The target is a DUF6916 family protein from Paenibacillus barengoltzii, or possibly one domain of it. Its site is built mainly from strands, with nearby loops, and the binder is a nanobody that reaches it through CDR2 and CDR3.

Target sequence: MSKQWGYTTAREWIGDSVLVHPEGEEALSLRLVKVIDKGAAGPYEQFSLLFSGAVDRFLRQGLYRVEHPSVGSALWMLVPVGQDEDGYVYEAAFSISKTAESSKREEKRV

Starting nanobody: QVQLQESGGGLVQPGGSLRLSCAASGLISSINVMGWFRQAPGKEREFVAMITSSGNITDYADSVKGRFTISRDNGKNTVYLQMDSLKPEDTAVYYCAASSQLVGFFRGEGYYTSWGQGTQVTVSS

The predicted pose of the binder on its target:
């Protein structure tokens, strides 16, 4: 799969829900409430997604199968980081590399 | 760095079963996910199933759910695809794939860093 998402495209998902599949439990819907820019680390774009979930169900930190209706299934690490008015808040942190080919093409266009 | 060898393909009648195997060798400690893809003549290669190296997370393409089961062998670096209730549309070359990535969109080919050479499955009366 070509990389079609990053910080900019993830912001378009704010307000969308993802379906999280904990092992041995019913699926849980979490809503994307914030995208946090962590900047660049060399060739890597870094950012976090914050999800809000239901007040009556708590997910331990772990790797989960997650479904987004537009982009499909993925493995994400979810870390509980707090609470808001809609429930527990989870962070999924990402570090996505930029390809050398893409960087060279952008440079040459200047 | 990782080598994958498929086996178990063949010719089977509709409604029949086959079990595919994929043995991994080389730098196997780097593998986080293994899976199966397939490519029918004239079509693009498509996702079939995946399993994490711990075995605790699996996923399947909608077209095979309830008929195919992915599993792995404890103590060996081998993944299996049990294919039951086979249909003519399951005819394809089946490829084993492995990824050193932990997070990502595992239904896409780009998620996988190593591929086997494929094994033919033919479902015909």
């Amino acid at each position: 799969m070509s990389k079609q998402w990053g910080y900019t495209t993830a912001r378009e998902w704010i307000g969308d829900s993802v379906l999280v599949h904990p092992e041995g439990e019913e699926a849980l819907s979490l809503r994307l409430v914030k995208v946090i820019d962590k900047g660049a680390a060399g060739p890597y774009e870094q950012f976090s997604l914050l999800f809000s979930g239901a007040v009556d169900r708590f997910l331990r930190q772990g790797l989960y199968r997650v479904e987004h209706p537009s982009v499909g299934s993925a493995l994400w690490m979810l870390v509980p980081v707090g609470q808001d008015e809609d429930g527990y808040v989870y962070e999924a942190a990402f570090s996505i590399s930029k390809t050398a080919e893409s960087s060279k093409r952008e440079e040459k266009r200047v | 760095q990782v080598q994958l060898q498929e086996s178990g393909g063949g010719l089977v009648q509709p409604g029949g079963s086959l079990r595919l195997s994929c043995a991994a060798s080389g730098l196997i400690s780097s593998i986080n996910v293994m899976g199966w893809f397939r490519q029918a003549p004239g079509k693009e290669r498509e996702f079939v199933a995946m399993i994490t190296s711990s075995g605790n997370i699996t996923d399947y393409a909608d077209s095979v759910k309830g008929r195919f089961t992915i599993s792995r062998d404890n103590g060996k670096n081998t993944v299996y695809l049990q294919m039951d209730s086979l249909k003519p549309e399951d005819t394809a070359v089946y490829y084993c794939a492995a990824s050193s990535q932990l997070v990502g969109f595992f239904r896409g080919e780009g998620y996988y860093t190593s591929w086997g050479q494929g094994t033919q499955v033919t479902v015909s009366s």

Nothing here was measured: structures and outcomes alike are computed predictions. Numbering runs sequentially along each chain, without an antibody scheme. Every swap is in the binder, and each mutant is compared with the baseline, the best design up to that point.

## Mutant 1: positions 102 and 106

In CDR3, L102 rests against target L63, and F106 against target R65, S73, A74 and L75. How do L to F at position 102 and F to L at position 106 affect recognition of the target?

Result: Predicted recognition suffers, and the mutant cannot be placed reliably on the target. Either the added bulk or the lost ring could be responsible. The baseline stays.

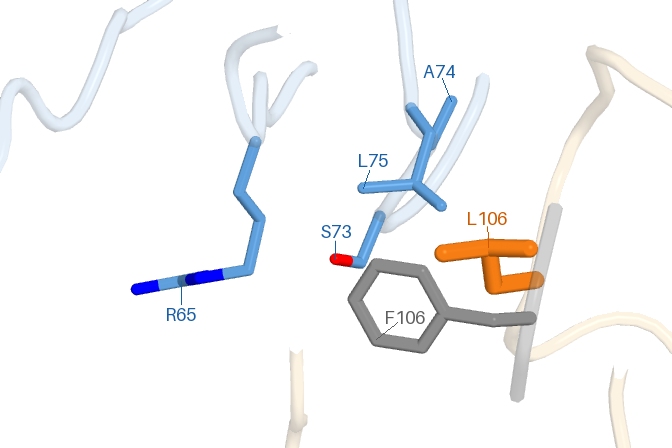
F to L at position 106 beside target R65, S73, A74 and L75, with the old side chain gray, the new one orange and target residues blue. Here and below, any dashes link polar atoms that lie close in one sampled model; only those that persist from model to model count as bonds in the text.

## Mutant 2: positions 102 and 110

Binder L102 contacts target L63, while G110, also in CDR3, has no consistent partner. True or false: L to I at position 102 with G to A at position 110 would favor binding.

Result: False; the pair is predicted to disfavor binding and is dropped. No trustworthy pose emerges. Both swaps restrict the backbone and might reshape the loop, but their effects cannot be separated.

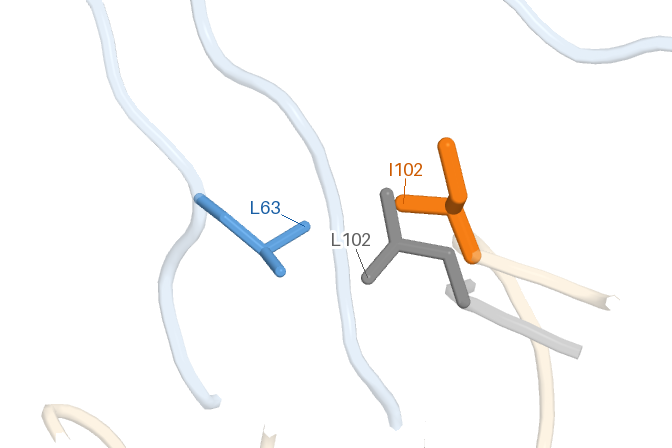
L to I at position 102, with target L63.

## Mutant 3: position 103

V103 in CDR3 lies against target W76. Evaluate the effect of V to W at position 103 on affinity.

Result: Predicted affinity decreases sharply, and the binder's placement becomes uncertain. The rigid double ring is probably too bulky for the space beside target W76. Valine stays.

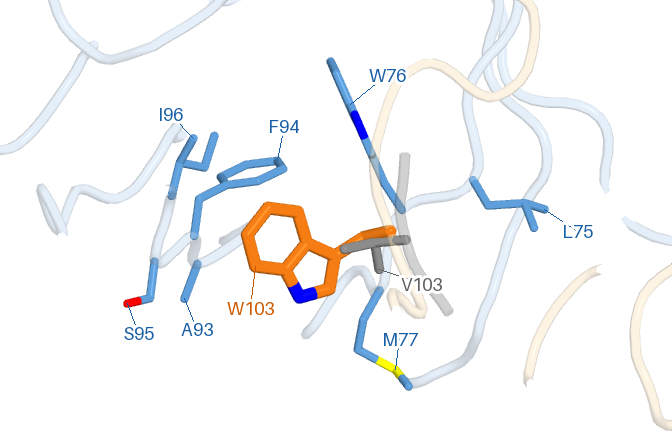
V to W at position 103, with target L75, W76, M77, A93 and F94 among the residues drawn.

## Mutant 4: positions 104 and 106

G104 in CDR3 forms a backbone-to-backbone hydrogen bond with target L75, and binder F106 covers target R65, S73, A74 and L75. Consider G to Y at position 104 with F to M at position 106. Does this raise, lower or preserve binding?

Result: It lowers predicted binding greatly, leaving no dependable pose. A large side chain at 104 may prevent the backbones from meeting, though losing the ring at 106 could matter as much. Neither swap is kept.

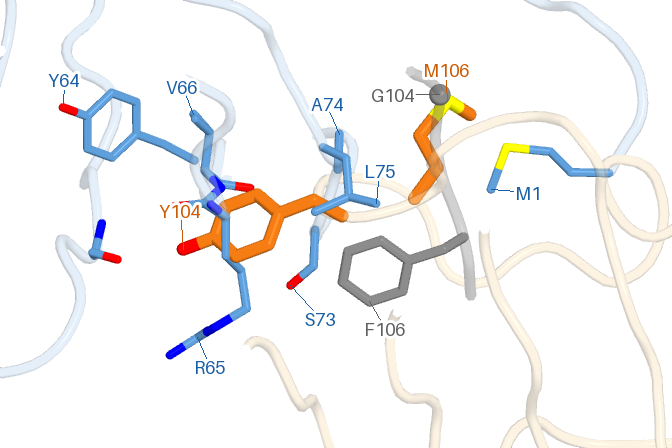
G to Y at position 104 and F to M at position 106, laid onto the baseline's pose near target R65, S73, A74 and L75.

## Mutant 5: position 106

Binder F106 sits on target R65, S73, A74 and L75. Which direction does binding move with F to Y at position 106?

Result: Upward, in the prediction, and this mutant becomes the baseline. Y106 keeps the same partners, while binder D59 loses a hydrogen bond to target S73. A hydroxyl may suit this partly polar patch, but no new contact explains the gain.

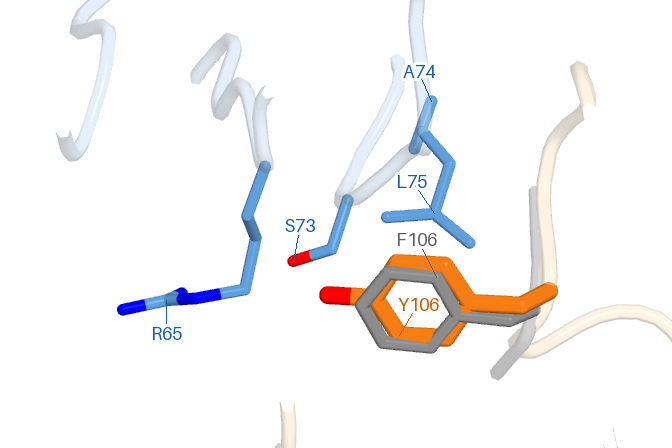
F to Y at position 106, with target R65, S73, A74 and L75.

## Mutant 6: position 102

Binder L102 leans on target L63. Could L to Y at position 102 give a tighter hold?

Result: No, the predicted hold is looser, so leucine stays. Y102 touches target M77 as well as L63, and binder T52 meets target L75. These added contacts do not explain the decline; perhaps the ring fits less comfortably than leucine.

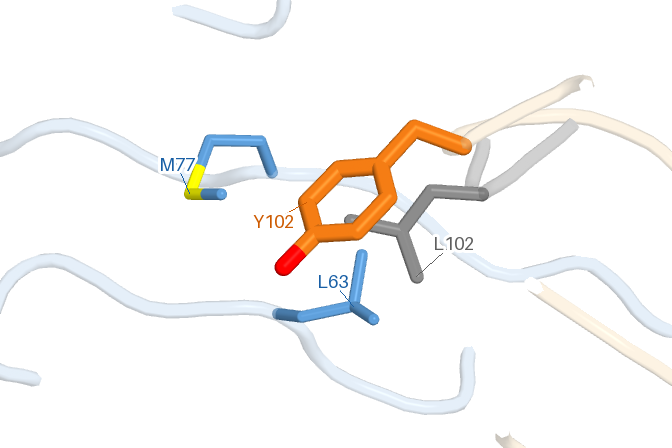
Y replacing L at position 102, with target L63 and M77.

## Mutant 7: positions 105 and 107

In the baseline's CDR3, F105 nestles against target W5, V71, A74 and W76, and R107 touches and hydrogen-bonds to target S73. What do F to I at position 105 and R to H at position 107 do to recognition?

Result: Predicted recognition suffers, and the baseline stands. I105 only grazes target S2, K3, W5, V71, S73 and A74, and H107 touches S73 without the hydrogen bond. Poorer filling of the hydrophobic patch, the lost bond, or both may account for it.

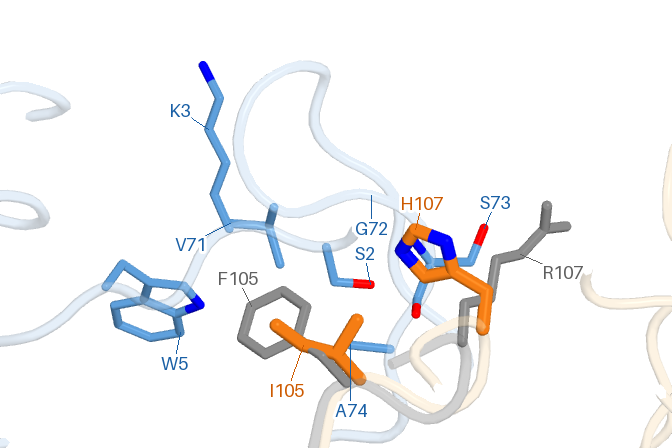
F to I at position 105 and R to H at position 107, near target W5, V71, S73 and A74.

## Mutant 8: position 106

Binder Y106 spans target R65, S73, A74 and L75. True or false: Y to L at position 106 would favor binding.

Result: False; it is predicted to disfavor binding strongly, with no reliable pose, and tyrosine stays. Hydrophobicity alone seems insufficient. A flat ring probably lies along the arginine and the neighboring strand in a way that branched leucine cannot.

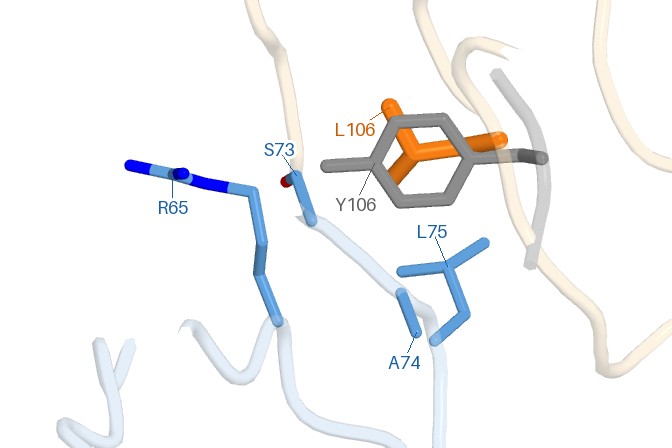
Y to L at position 106, with target R65, S73, A74 and L75.

## Mutant 9: positions 55 and 103

G55 in CDR2 has no regular partner, and binder V103 now contacts target W76 and F94. Evaluate the effect on affinity of G to E at position 55 with V to Q at position 103.

Result: Predicted affinity increases greatly, and both swaps enter the baseline. E55 forms a salt bridge with target R60. Q103 packs against target W76, M77 and F94 and hydrogen-bonds to the backbone of M77 and A93, so its slender chain seems to deliver an amide to polar groups that valine cannot satisfy.

Elsewhere, binder T52 meets target L75, binder R107 leaves target S73, and binder D59 no longer sits close to the like-charged target E67. Neither swap can be credited alone.

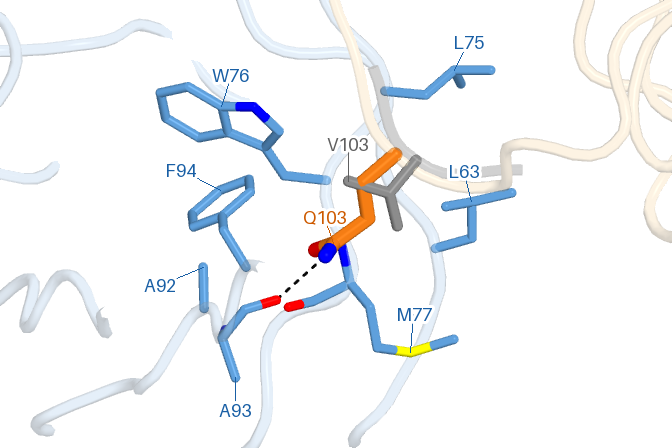
V to Q at position 103, with target W76, M77, A93 and F94 among the residues drawn.

## Mutant 10: position 55

Binder E55 pairs with target R60. Consider E to Y at position 55. Does it raise, lower or preserve binding?

Result: It roughly preserves predicted binding, and E55 is retained. Y55 trades the salt bridge for packing on target G62 and L63. Binder R107 regains target S73, and binder D59 again approaches target E67. The salt bridge appears replaceable, which hints that Q103 matters more in the previous mutant, although the new contacts could be compensating.

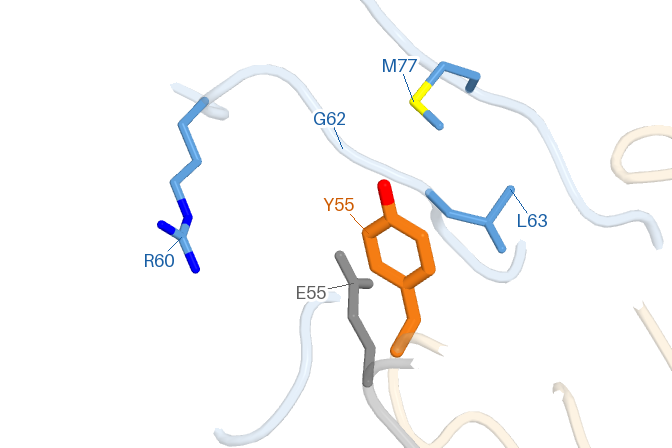
E to Y at position 55, with target R60, G62, L63 and M77.

## Mutant 11: positions 59 and 103

D59 in CDR2 makes a salt bridge with target R65. Binder Q103 contacts target W76, M77 and F94 and bonds to the backbone of M77 and A93. Which direction does binding move with D to Y at position 59 and Q to I at position 103?

Result: Steeply downward, as modelled, with no convincing pose. The swaps remove a charge and an amide together, and either loss might suffice. The baseline is unchanged.

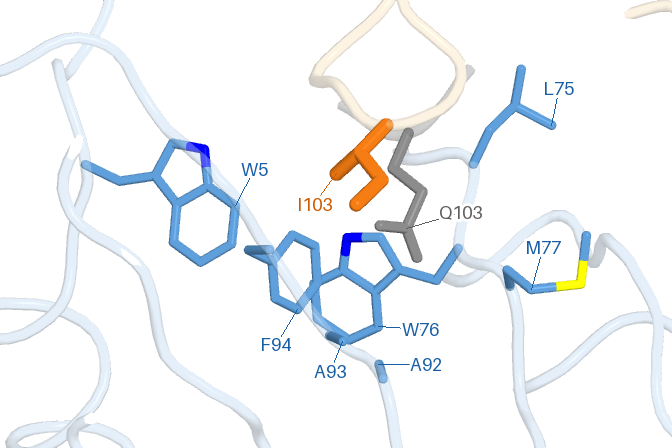
Q to I at position 103, laid onto the baseline's pose near target W76, M77, A93 and F94.

## Mutant 12: position 57

I57 in CDR2 packs against target L63 and L75. Could I to T at position 57 tighten the hold?

Result: No, the predicted hold is much looser, so isoleucine stays. T57 merely brushes target E23 and R65, and is probably too small and polar to cover the leucines. CDR3 contacts shift too: binder Q103 loses target F94, and binder F105 exchanges target W5 and V71 for G72.

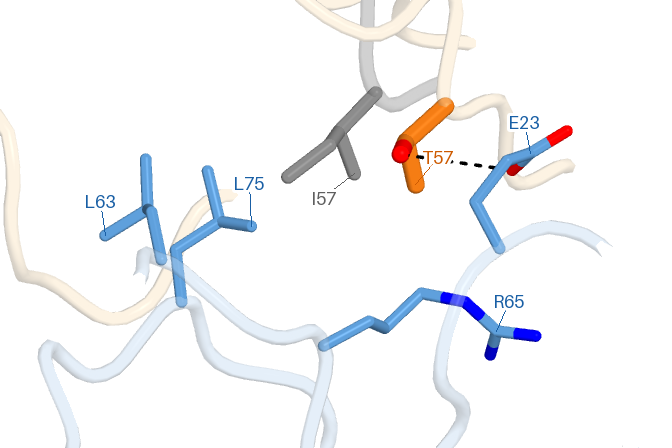
I to T at position 57, with target E23, L63, R65 and L75.

## Mutant 13: position 108

G108 in CDR3 makes only glancing contact with target S2. How does G to S at position 108 affect recognition?

Result: Predicted recognition improves, and this mutant becomes the baseline. S108 rests against target K3. A small polar side chain plausibly suits this loop near the target's N-terminus, and replacing glycine may also steady CDR3.

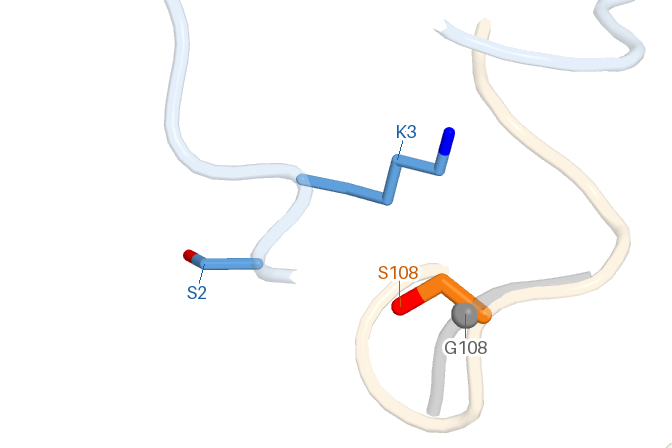
G to S at position 108, with target S2 and K3.

## Mutant 14: positions 57 and 105

Binder I57 covers target L63 and L75, and binder F105 contacts target W5, V71, A74 and W76. True or false: I to M at position 57 with F to L at position 105 would favor binding.

Result: False; the pair is predicted to disfavor binding heavily and is set aside. M57 keeps both leucines and adds target Y64, and binder Y106 gains a hydrogen bond to target R65. L105 touches target S2, V71 and A74 but loses both tryptophans. That lost aromatic packing is the likelier cause, though neither swap is tested alone.

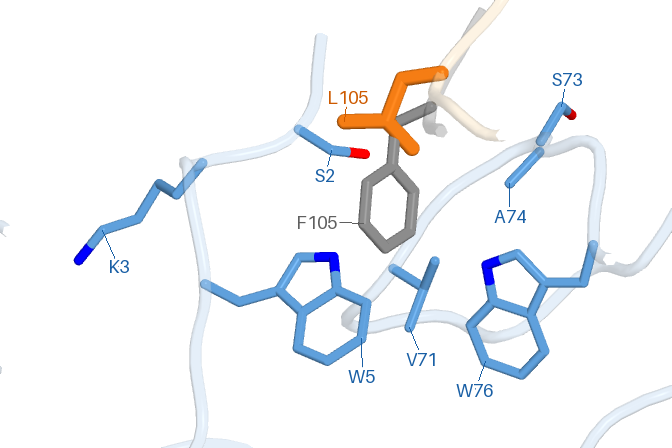
F to L at position 105, with target S2, W5, V71, A74 and W76 among the residues drawn.

## Mutant 15: position 59

Binder D59 forms a salt bridge with target R65 but also lies near the like-charged target E67. Evaluate the effect of D to F at position 59 on affinity.

Result: Predicted affinity decreases sharply, with no credible pose, and aspartate stays. The salt bridge seems to outweigh any repulsion from target E67, or a ring may simply not fit. Both readings agree with mutant 11, which has tyrosine here.

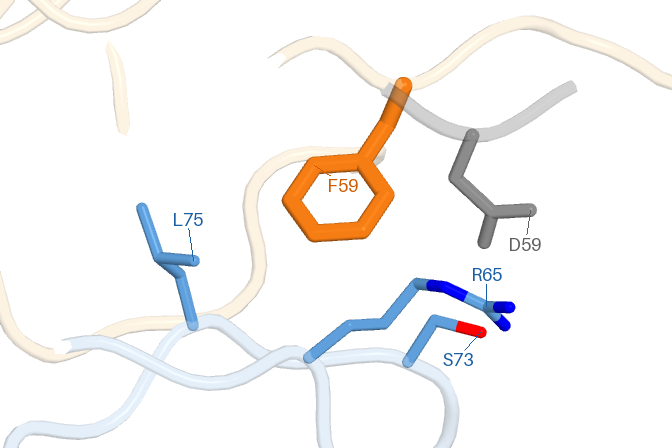
D to F at position 59, with target R65, S73 and L75.

## Mutant 16: position 57

Binder I57 lies across target L63 and L75. Consider I to V at position 57. Does it raise, lower or preserve binding?

Result: It lowers predicted binding, so isoleucine remains. V57 only skims target E23, L63, R65 and L75. One carbon shorter, it apparently cannot reach the leucines well. The drop is milder than with the similarly sized threonine, suggesting that both reach and hydrophobicity count.

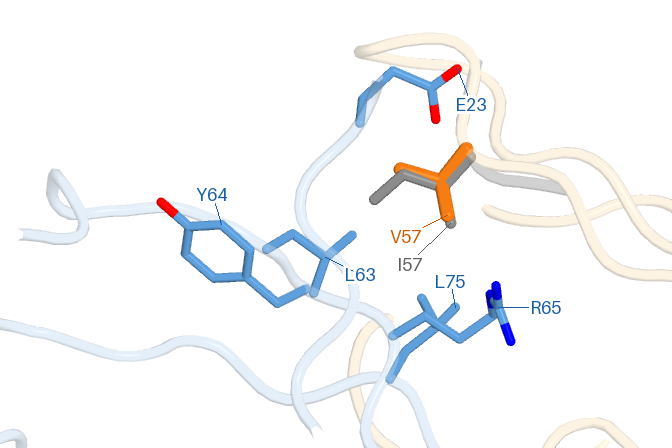
I to V at position 57, with target E23, L63, Y64, R65 and L75.

## Mutant 17: positions 52 and 106

T52 in CDR2 touches target L75, and binder Y106 covers target R65, S73, A74 and L75. Which direction does binding move with T to D at position 52 and Y to F at position 106?

Result: Downward, in the prediction, and neither swap is kept. D52 leaves target L75 and just grazes target L63, while F106 keeps the tyrosine's partners. A charge beside leucines is probably unwelcome, but undoing the swap from mutant 5 could also explain the decline.

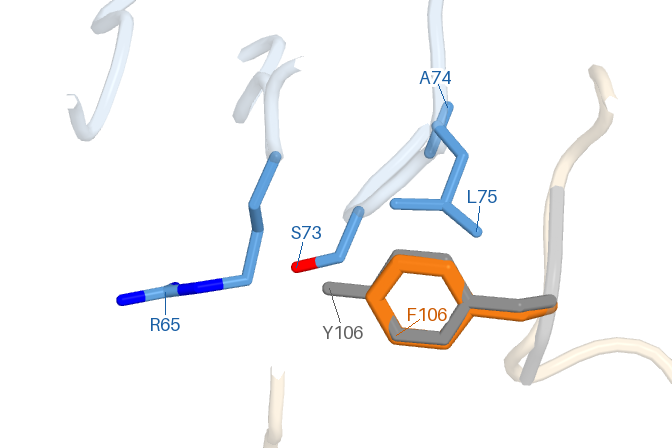
Y to F at position 106, with target R65, S73, A74 and L75.

## What this target wants

The best design overall is mutant 13, carrying G to E at position 55, V to Q at position 103, F to Y at position 106 and G to S at position 108. It is predicted to bind far better than the starting nanobody, with a confidently modelled interface.

Final nanobody: QVQLQESGGGLVQPGGSLRLSCAASGLISSINVMGWFRQAPGKEREFVAMITSSENITDYADSVKGRFTISRDNGKNTVYLQMDSLKPEDTAVYYCAASSQLQGFYRSEGYYTSWGQGTQVTVSS

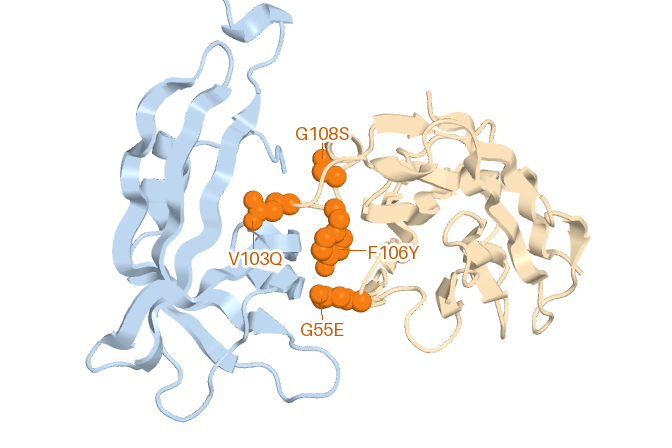
The final complex, with the target pale blue, the binder pale orange and the side chains that differ from the start as orange spheres.

In the binder's CDR3, the predictions favor leucine at 102 against target L63, glutamine at 103 reaching the backbone of target M77 and A93, and glycine at 104 pairing with the backbone of target L75. They favor aromatic rings next: phenylalanine at 105 between target W5 and W76, and tyrosine at 106 over target R65 and S73 to L75. A small serine suits 108, beside target K3. The evidence for 103 is partly indirect, and 104 and 105 are changed only alongside other positions.

In CDR2, the predictions favor isoleucine at 57 on target L63 and L75, with binder M50 and T52 also covering L75, and aspartate at 59 facing target R65. Binder position 55 looks tolerant: tyrosine does about as well as glutamate, whose salt bridge is not among the final model's contacts.

The predictions argue against bulky rings at binder positions 59, 102 and 103, smaller or polar side chains at 57, and giving up the ring at 106. More tentatively, they discourage losing the ring at 105, adding bulk at 104 and placing a charge at 52.